# Substitutions in a nanobody modelled against a sigma factor domain

The starting design was a 125-residue nanobody, modelled against a mostly helical surface of the RNA polymerase sigma factor 70 region 4 type 2 domain-containing protein from Bianquea renquensis. All structures and binding effects were computed, not measured, and may be mistaken. Residues are numbered sequentially along each chain, not by an antibody scheme.

Target: MFPVLGKEVIVDNERLTKALLKLPKLYREVLLLYYFLGYRDEAIGRLYGRCRSTINHRRSMALKRLRKEWEKLKHEE

Starting design: QVQLVESGGGSVQAGGSLRLSCAASGKISDLVEVGWFRQAPGKEREGVAALIVLLQRAYYADSVKGRFTVSLDNAKNTVYLQMNSLKPEDTALYYCAADSDNIDRSLDPDDYAYWGQGTQVTVSA

The two are predicted to dock like this:
Amino acid sequence: MFPVLGKEVIVDNERLTKALLKLPKLYREVLLLYYFLGYRDEAIGRLYGRCRSTINHRRSMALKRLRKEWEKLKHEE
Amino acid sequence: QVQLVESGGGSVQAGGSLRLSCAASGKISDLVEVGWFRQAPGKEREGVAALIVLLQRAYYADSVKGRFTVSLDNAKNTVYLQMNSLKPEDTALYYCAADSDNIDRSLDPDDYAYWGQGTQVTVSA
């Protein structure tokens, strides 16, 4: 369960939860806002004072980092 | 290289249900987004649903929300499309597609790199 902007996001996968916790906070928040709460990049940009393209890039890098952490946890388990 | 094989198509009466399967060969764990698409005769291919595999999150076209559900079976390396409350307008050739690079919650066929051969779904009145 992850707090984001006063809301709770439930992640129903133990490995995904662990991988998300290993991310920098801003990376984790962008992923939760976009993929779990349905925000678009421009709306997220308004929340953080950044343009849409900056959020899009951050989201892309956050996913690459999440995949890396996911694969590490998969091999350790 | 990813190969996708759809199955589970067939004929059913309106109101009925079918479950389509998309079995992936190769690196299923590297797939980022799996999409279901359909094409009726004389029409353009349209997005039905997408699943972001890593996040286990599904997205649907408005025309199928509440009736169709996407799920993943990691053990079988297979993505399913459960189709309930089928209507004659759901009649189409159904494709699964996959992409490893772009996960923009996309129902646009141009965003997907790998495609199956399709499975026919026919819904009679």
């Amino acid at each position: 369960m992850f707090p984001v902007l006063g809301k709770e996001v439930i992640v129903d996968n133990e490995r995904l939860t662990k991988a998300l916790l290993k991310l920098p906070k801003l990376y984790r928040e962008v992923l939760l806002l976009y993929y779990f709460l349905g925000y678009r990049d421009e709306a997220i940009g308004r929340l953080y004072g950044r343009c849409r393209s900056t959020i899009n890039h951050r989201r892309s890098m956050a996913l690459k980092r999440l995949r890396k952490e996911w694969e590490k946890l998969k091999h350790e388990e | 290289q990813v190969q996708l094989v759809e199955s589970g198509g067939g004929s059913v009466q309106a109101g009925g249900s079918l479950r389509l399967s998309c079995a992936a060969s190769g690196k299923i764990s590297d797939l980022v987004e799996v999409g279901w698409f359909r094409q009726a005769p004389g029409k353009e291919r349209e997005g039905v649903a997408a699943l972001i595999v890593l996040l286990q999150r599904a997205y649907y076209a408005d025309s199928v929300k509440g009736r169709f559900t996407v799920s993943l079976d990691n053990a079988k390396n297979t993505v399913y499309l459960q189709m309930n409350s089928l209507k004659p307008e759901d009649t189409a050739l159904y494709y699964c597609a996959a992409d490893s690079d772009n996960i923009d919650r996309s129902l646009d066929p141009d965003d997907y790199a790998y495609w199956g051969q399709g499975t026919q779904v026919t819904v009679s009145a």

In the binder's CDR2, I52 and L55 rested against target Y35, and L54 against target L66, R67 and W70. Binder R57 and Y59 hydrogen-bonded to the target's Y35 backbone. In CDR3, I103 lay against target Y35 and L63, D104 formed a salt bridge with target R59, and R105 ran alongside target Y34, Y35 and G38. The backbone of D30, in CDR1, hydrogen-bonded to target R67.

Round 1. Introduced into CDR2, Y59H compromised predicted affinity. The tyrosine had hydrogen-bonded to the backbone of target Y35, a reach the shorter histidine may lack. The variant could not be placed reliably, and the starting design remained the running best.

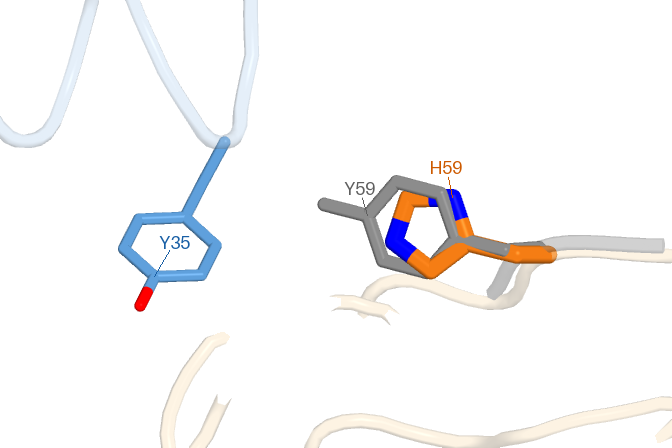
Y59H near target Y35, with the old side chain in gray, the new one in orange and the target in blue. Only one of the repeated predictions is pictured each time, with dashes for its possible hydrogen bonds; the text follows the consensus of the predictions, so the two can differ.

Round 2. The I103T variant, in CDR3, was predicted to bind more strongly and became the running best. Threonine kept isoleucine's backbone hydrogen bonds to target Y35 and R59 and its contact with L63. It gave up packing against Y35 but added a hydrogen bond to R59, suggesting that a small hydroxyl-bearing side chain suits this partly polar site. Binder L55 also gained contact with target F36, L63 and L66.

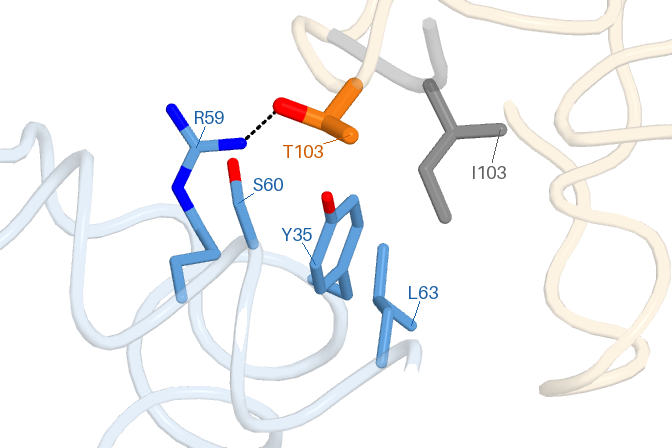
I103T with target Y35, R59, S60 and L63.

Round 3. Predicted affinity for R105Y, in CDR3, was compromised. Tyrosine still lay against target Y34 and hydrogen-bonded to R40, but lost arginine's backbone hydrogen bond to Y34 and its contact with Y35. The rigid ring may fit this edge less well than a flexible chain.

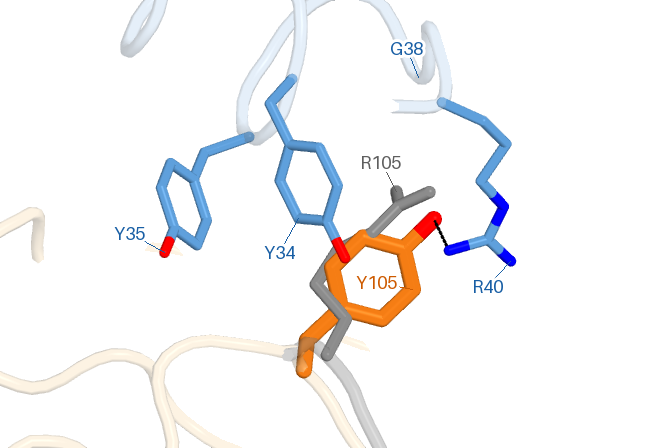
R105Y with target Y34, Y35, G38 and R40.

Round 4. Here L55D, in CDR2, sharply lowered predicted binding. Leucine had nestled among target Y35, F36, L63 and L66. No dependable pose emerged for the variant, but burying a carboxylate in this hydrophobic patch would probably be costly.

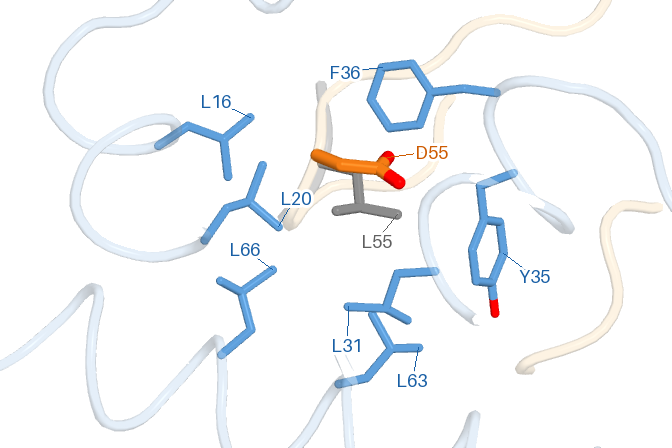
L55D laid onto the earlier design's pose, near target Y35, F36, L63 and L66.

Round 5. The I52F+R57W+D104E+R105K variant was compared with the running best, and its computed binding was far worse. The original residues had engaged target Y34, Y35, F36 and R59 from CDR2 and CDR3. The variant's placement was uncertain, and no single substitution could be blamed.

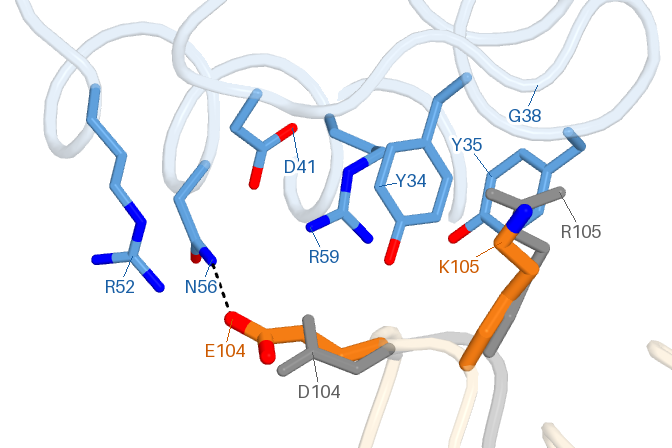
D104E+R105K with target Y34, Y35, D41 and R59.

Round 6. Introduced into CDR2, I52L gave a lower predicted affinity. Both isomers lay against target Y35, so the contacts did not explain the loss.

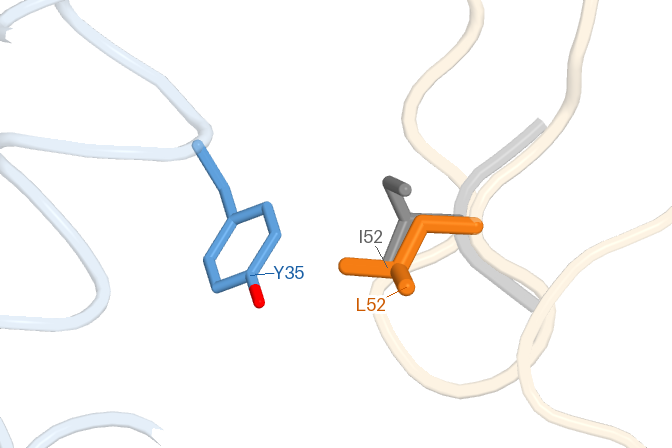
I52L beside target Y35.

Round 7. The D104L variant, in CDR3, was modelled as a much weaker binder than the running best. Aspartate had formed a salt bridge with target R59, whereas leucine only grazed Y34, R40 and R59. Binder T103 also lost its additional hydrogen bond to that arginine. The charge pairing apparently outweighed any repulsion from nearby target D41.

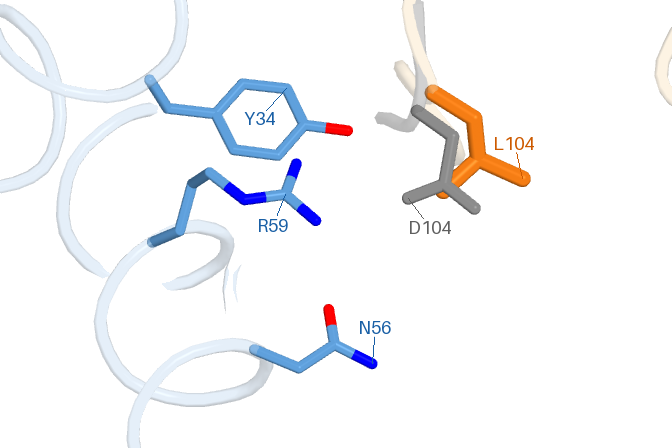
D104L with target Y34, N56 and R59.

Round 8. Predicted affinity for D30Y+L54A+L55M+D104R was compromised. Position 30 remained marginal to target R67, and methionine at 55 traded target L66 for L31. Alanine at 54 lost leucine's packing against target L66, R67 and W70, while arginine at 104 removed the salt bridge to R59. Either loss could have contributed.

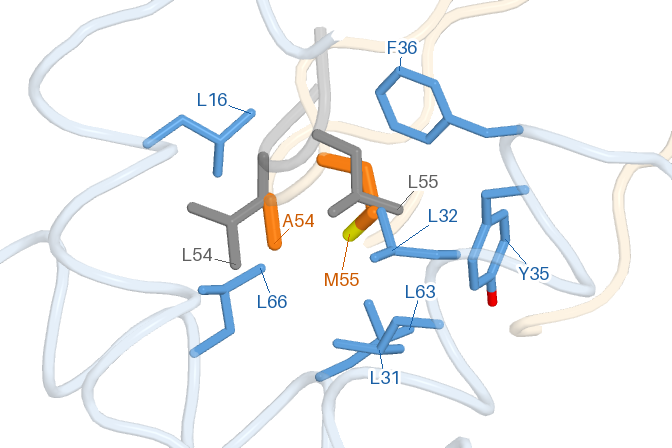
L54A+L55M with target L31, Y35, F36, L63 and L66.

Round 9. Here D30E, in CDR1, kept predicted binding about steady. Both acids merely brushed target R67, so the extra length seemed to offer little. The substitution was not carried forward.

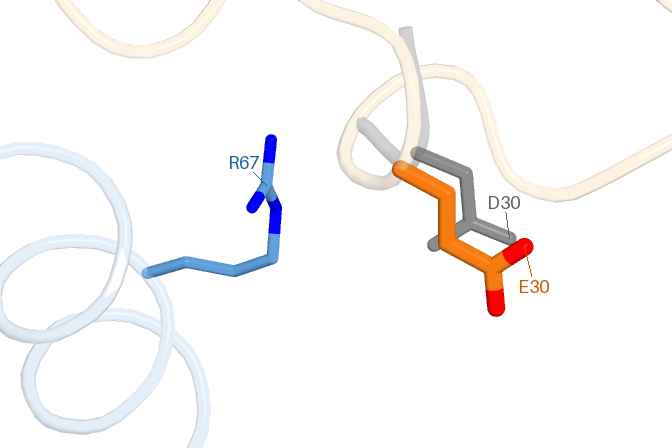
D30E near target R67.

Round 10. The L55Y variant was compared with the running best, and its predicted binding was far worse. Its pose was unreliable. The hollow that leucine had occupied between target Y35, F36, L63 and L66 may be too tight for a bulky ring with a polar tip.

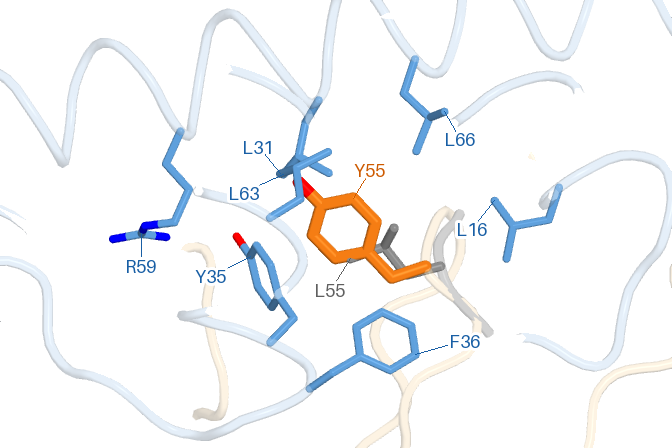
L55Y laid onto the earlier design's pose, near target Y35, F36, L63 and L66.

Round 11. Introduced into CDR1, V32I improved predicted affinity and joined I103T in the running best. Valine had made no steady target contact, while the larger isoleucine just reached target L63 and R67. Binder L54 shifted from target L66 and W70 toward L63. Closer filling around that target leucine may have helped, although the new contacts were light.

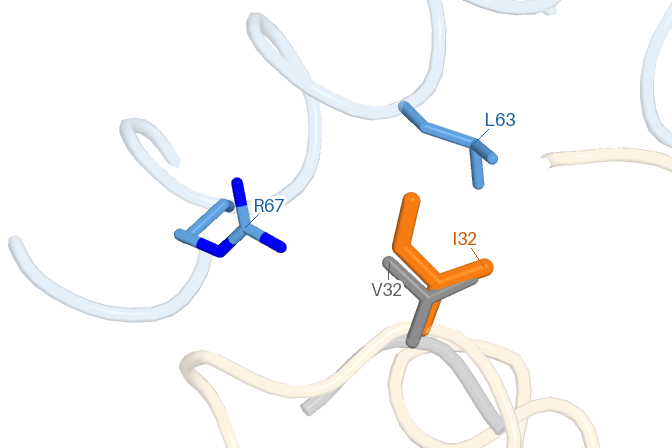
V32I with target L63 and R67.

Round 12. The S29N variant, also in CDR1, was a stronger predicted binder and became the running best. Asparagine kept the backbone hydrogen bond to target R67 but lost serine's bond to E71. Binder K27 lost its salt bridge to E71 in this model, while binder Q56 gained contact with target N13. These changes did not readily explain the improvement.

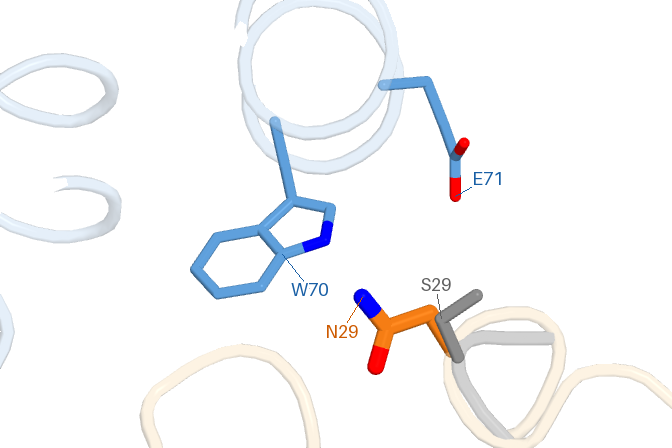
S29N with target W70 and E71.

Round 13. Predicted affinity for T103D was compromised. Aspartate kept threonine's backbone bonds and packing, formed a salt bridge with target R59 and hydrogen-bonded to S60. Binder L54 lost contact with target L63. The cost of partly burying a charge, next to the binder's own D104, may have exceeded the value of the new bonds.

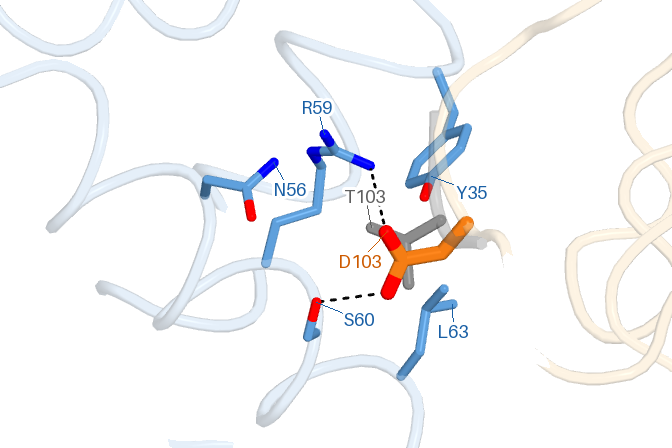
T103D with target Y35, R59, S60 and L63.

Round 14. Here T103P greatly lowered predicted binding. The modelled backbone bonds to target Y35 and R59 persisted, but the additional hydrogen bond to R59 and the contact with S60 disappeared. Binder L54 and L55 both lost touch with target L63. Proline lacks a hydroxyl and may also have constrained CDR3 unfavorably.

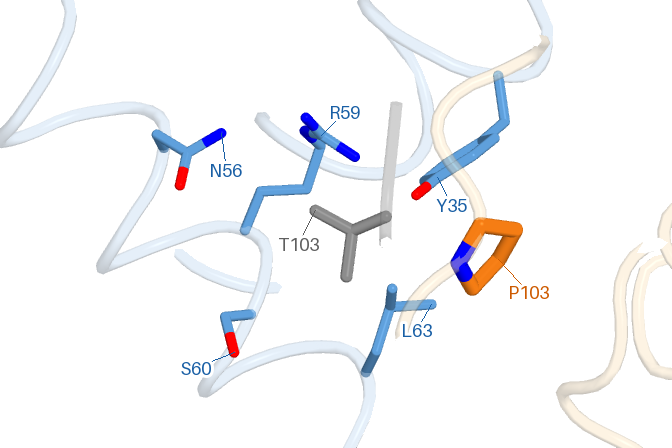
T103P with target Y35, R59, S60 and L63.

Round 15. The E33S+L55V+Q56L+D108R variant was compared with the running best, and its computed binding was better, so all four substitutions were carried forward. Valine at 55 kept target Y35 and F36 but released L63 and L66, while binder I32 settled against L63. Leucine at 56 exchanged glutamine's hydrogen bond to target N13 for contact with both N13 and L16, plausibly extending the hydrophobic interface. Positions 33 and 108 had no steady target contact before or after. Individual contributions were not isolated.

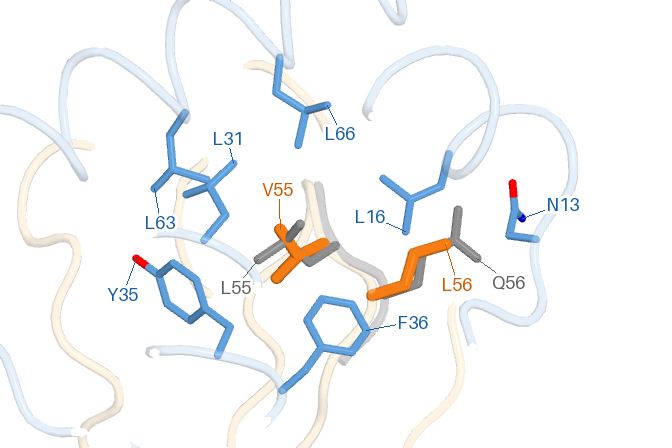
L55V+Q56L with target N13, L16, Y35 and F36.

Round 16. Introduced into CDR2, L54T reduced predicted affinity. Threonine still met target L63 and R67, but binder I32 lost contact with L63, and binder R57 no longer lay against target Y35. A smaller, more polar side chain may have supported the surrounding packing less well.

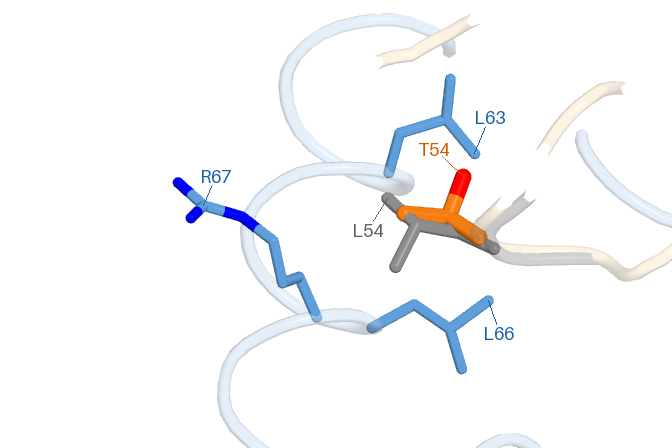
L54T with target L63, L66 and R67.

Round 17. The I52M+L54V+V55M+R57M variant was predicted to bind far more weakly than the running best. Methionine at 52 kept target Y35, valine at 54 traded L63 for L66, and methionine at 55 added L31 and L63. Methionine at 57 retained packing but lost arginine's hydrogen bond to the target's Y35 backbone, and binder Y59 lost its own. The extra hydrophobic contact may not have offset these losses, though the cause was not isolated.

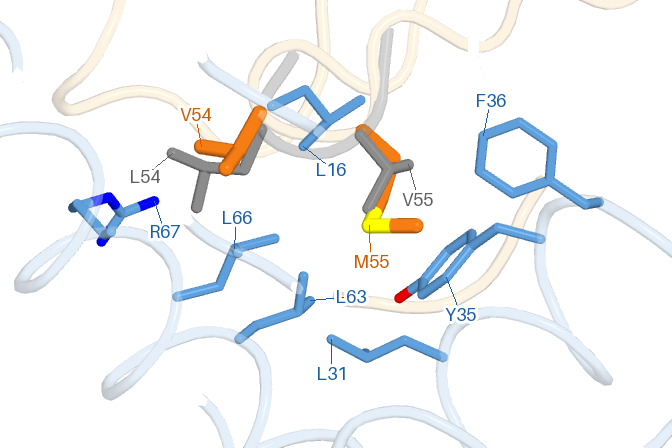
L54V+V55M with target L31, Y35, F36, L63, L66 and R67.

Round 18. Predicted affinity for D30E+L54I+L56P+Y59G was severely compromised. No trustworthy pose was obtained. D30E alone had been neutral earlier, which pointed toward the CDR2 substitutions. These altered the residues facing target L63, R67, N13 and L16, and removed the hydroxyl that had bonded to the Y35 backbone.

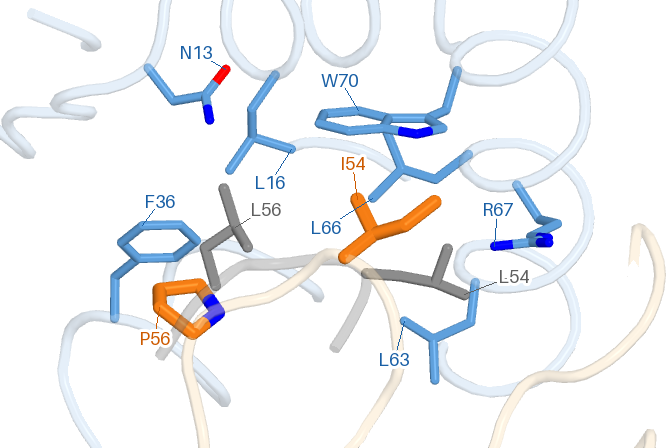
L54I+L56P with target N13, L16, L63 and R67.

Round 19. Here K27N+I52V+L56V+R105K lowered predicted binding. Asparagine at 27 replaced a salt bridge to target E71 with a hydrogen bond. Valine at 52 kept target Y35, and valine at 56 kept L16 but lost N13. Lysine at 105 lacked arginine's hydrogen bonds to the backbone of target Y34, G38 and Y39. Any of these changes could have mattered.

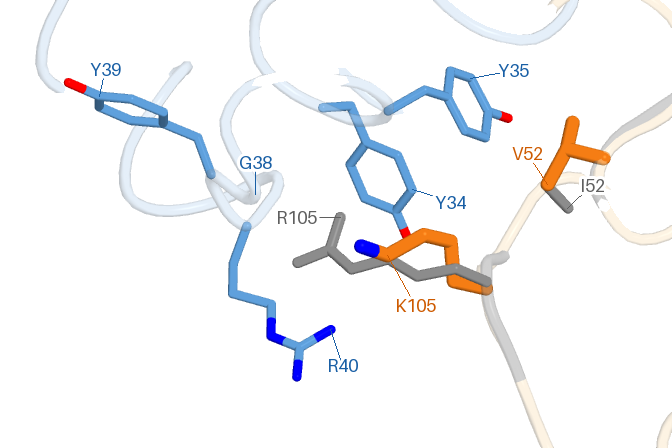
I52V+R105K with target Y34, Y35, G38 and Y39.

The best design overall came from round 15 and carried S29N+V32I+E33S+L55V+Q56L+I103T+D108R. It was predicted to bind far better than the starting design, with a confidently modelled interface.

Final design: QVQLVESGGGSVQAGGSLRLSCAASGKINDLISVGWFRQAPGKEREGVAALIVLVLRAYYADSVKGRFTVSLDNAKNTVYLQMNSLKPEDTALYYCAADSDNTDRSLRPDDYAYWGQGTQVTVSA

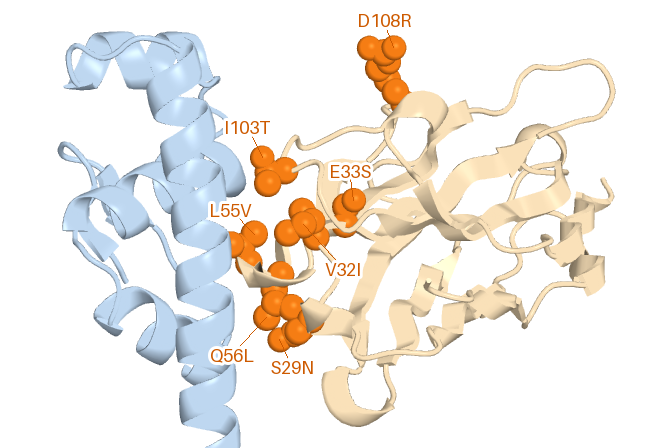
The final complex, with the target in pale blue, the binder in pale orange and side chains that differ from the start as orange spheres.

The predictions favored aliphatic binder residues over the target's hydrophobic patch: isoleucine at 52 against Y35, leucine or valine at 55 against Y35 and F36, and leucine at 54 and isoleucine at 32 against L63. Leucine at 56, reaching target L16, and valine at 55 were supported only as part of a combination. Asparagine was preferred to serine at 29, beside target R67 and W70, for unclear reasons.

Around that patch, the predictions favored specific polar partners. Binder T103 and D104 engaged target R59 through a hydroxyl and a carboxylate. Binder R57 and Y59 hydrogen-bonded to the target's Y35 backbone, and binder R105 to the backbone of Y34, G38 and Y39, although R57 was never varied alone.

The changes to avoid, on these predictions, were an acid or an aromatic ring at binder position 55, proline or aspartate at 103, and loss of the acid at 104. Leucine at 52, threonine at 54, histidine at 59 and tyrosine at 105 were also disfavored.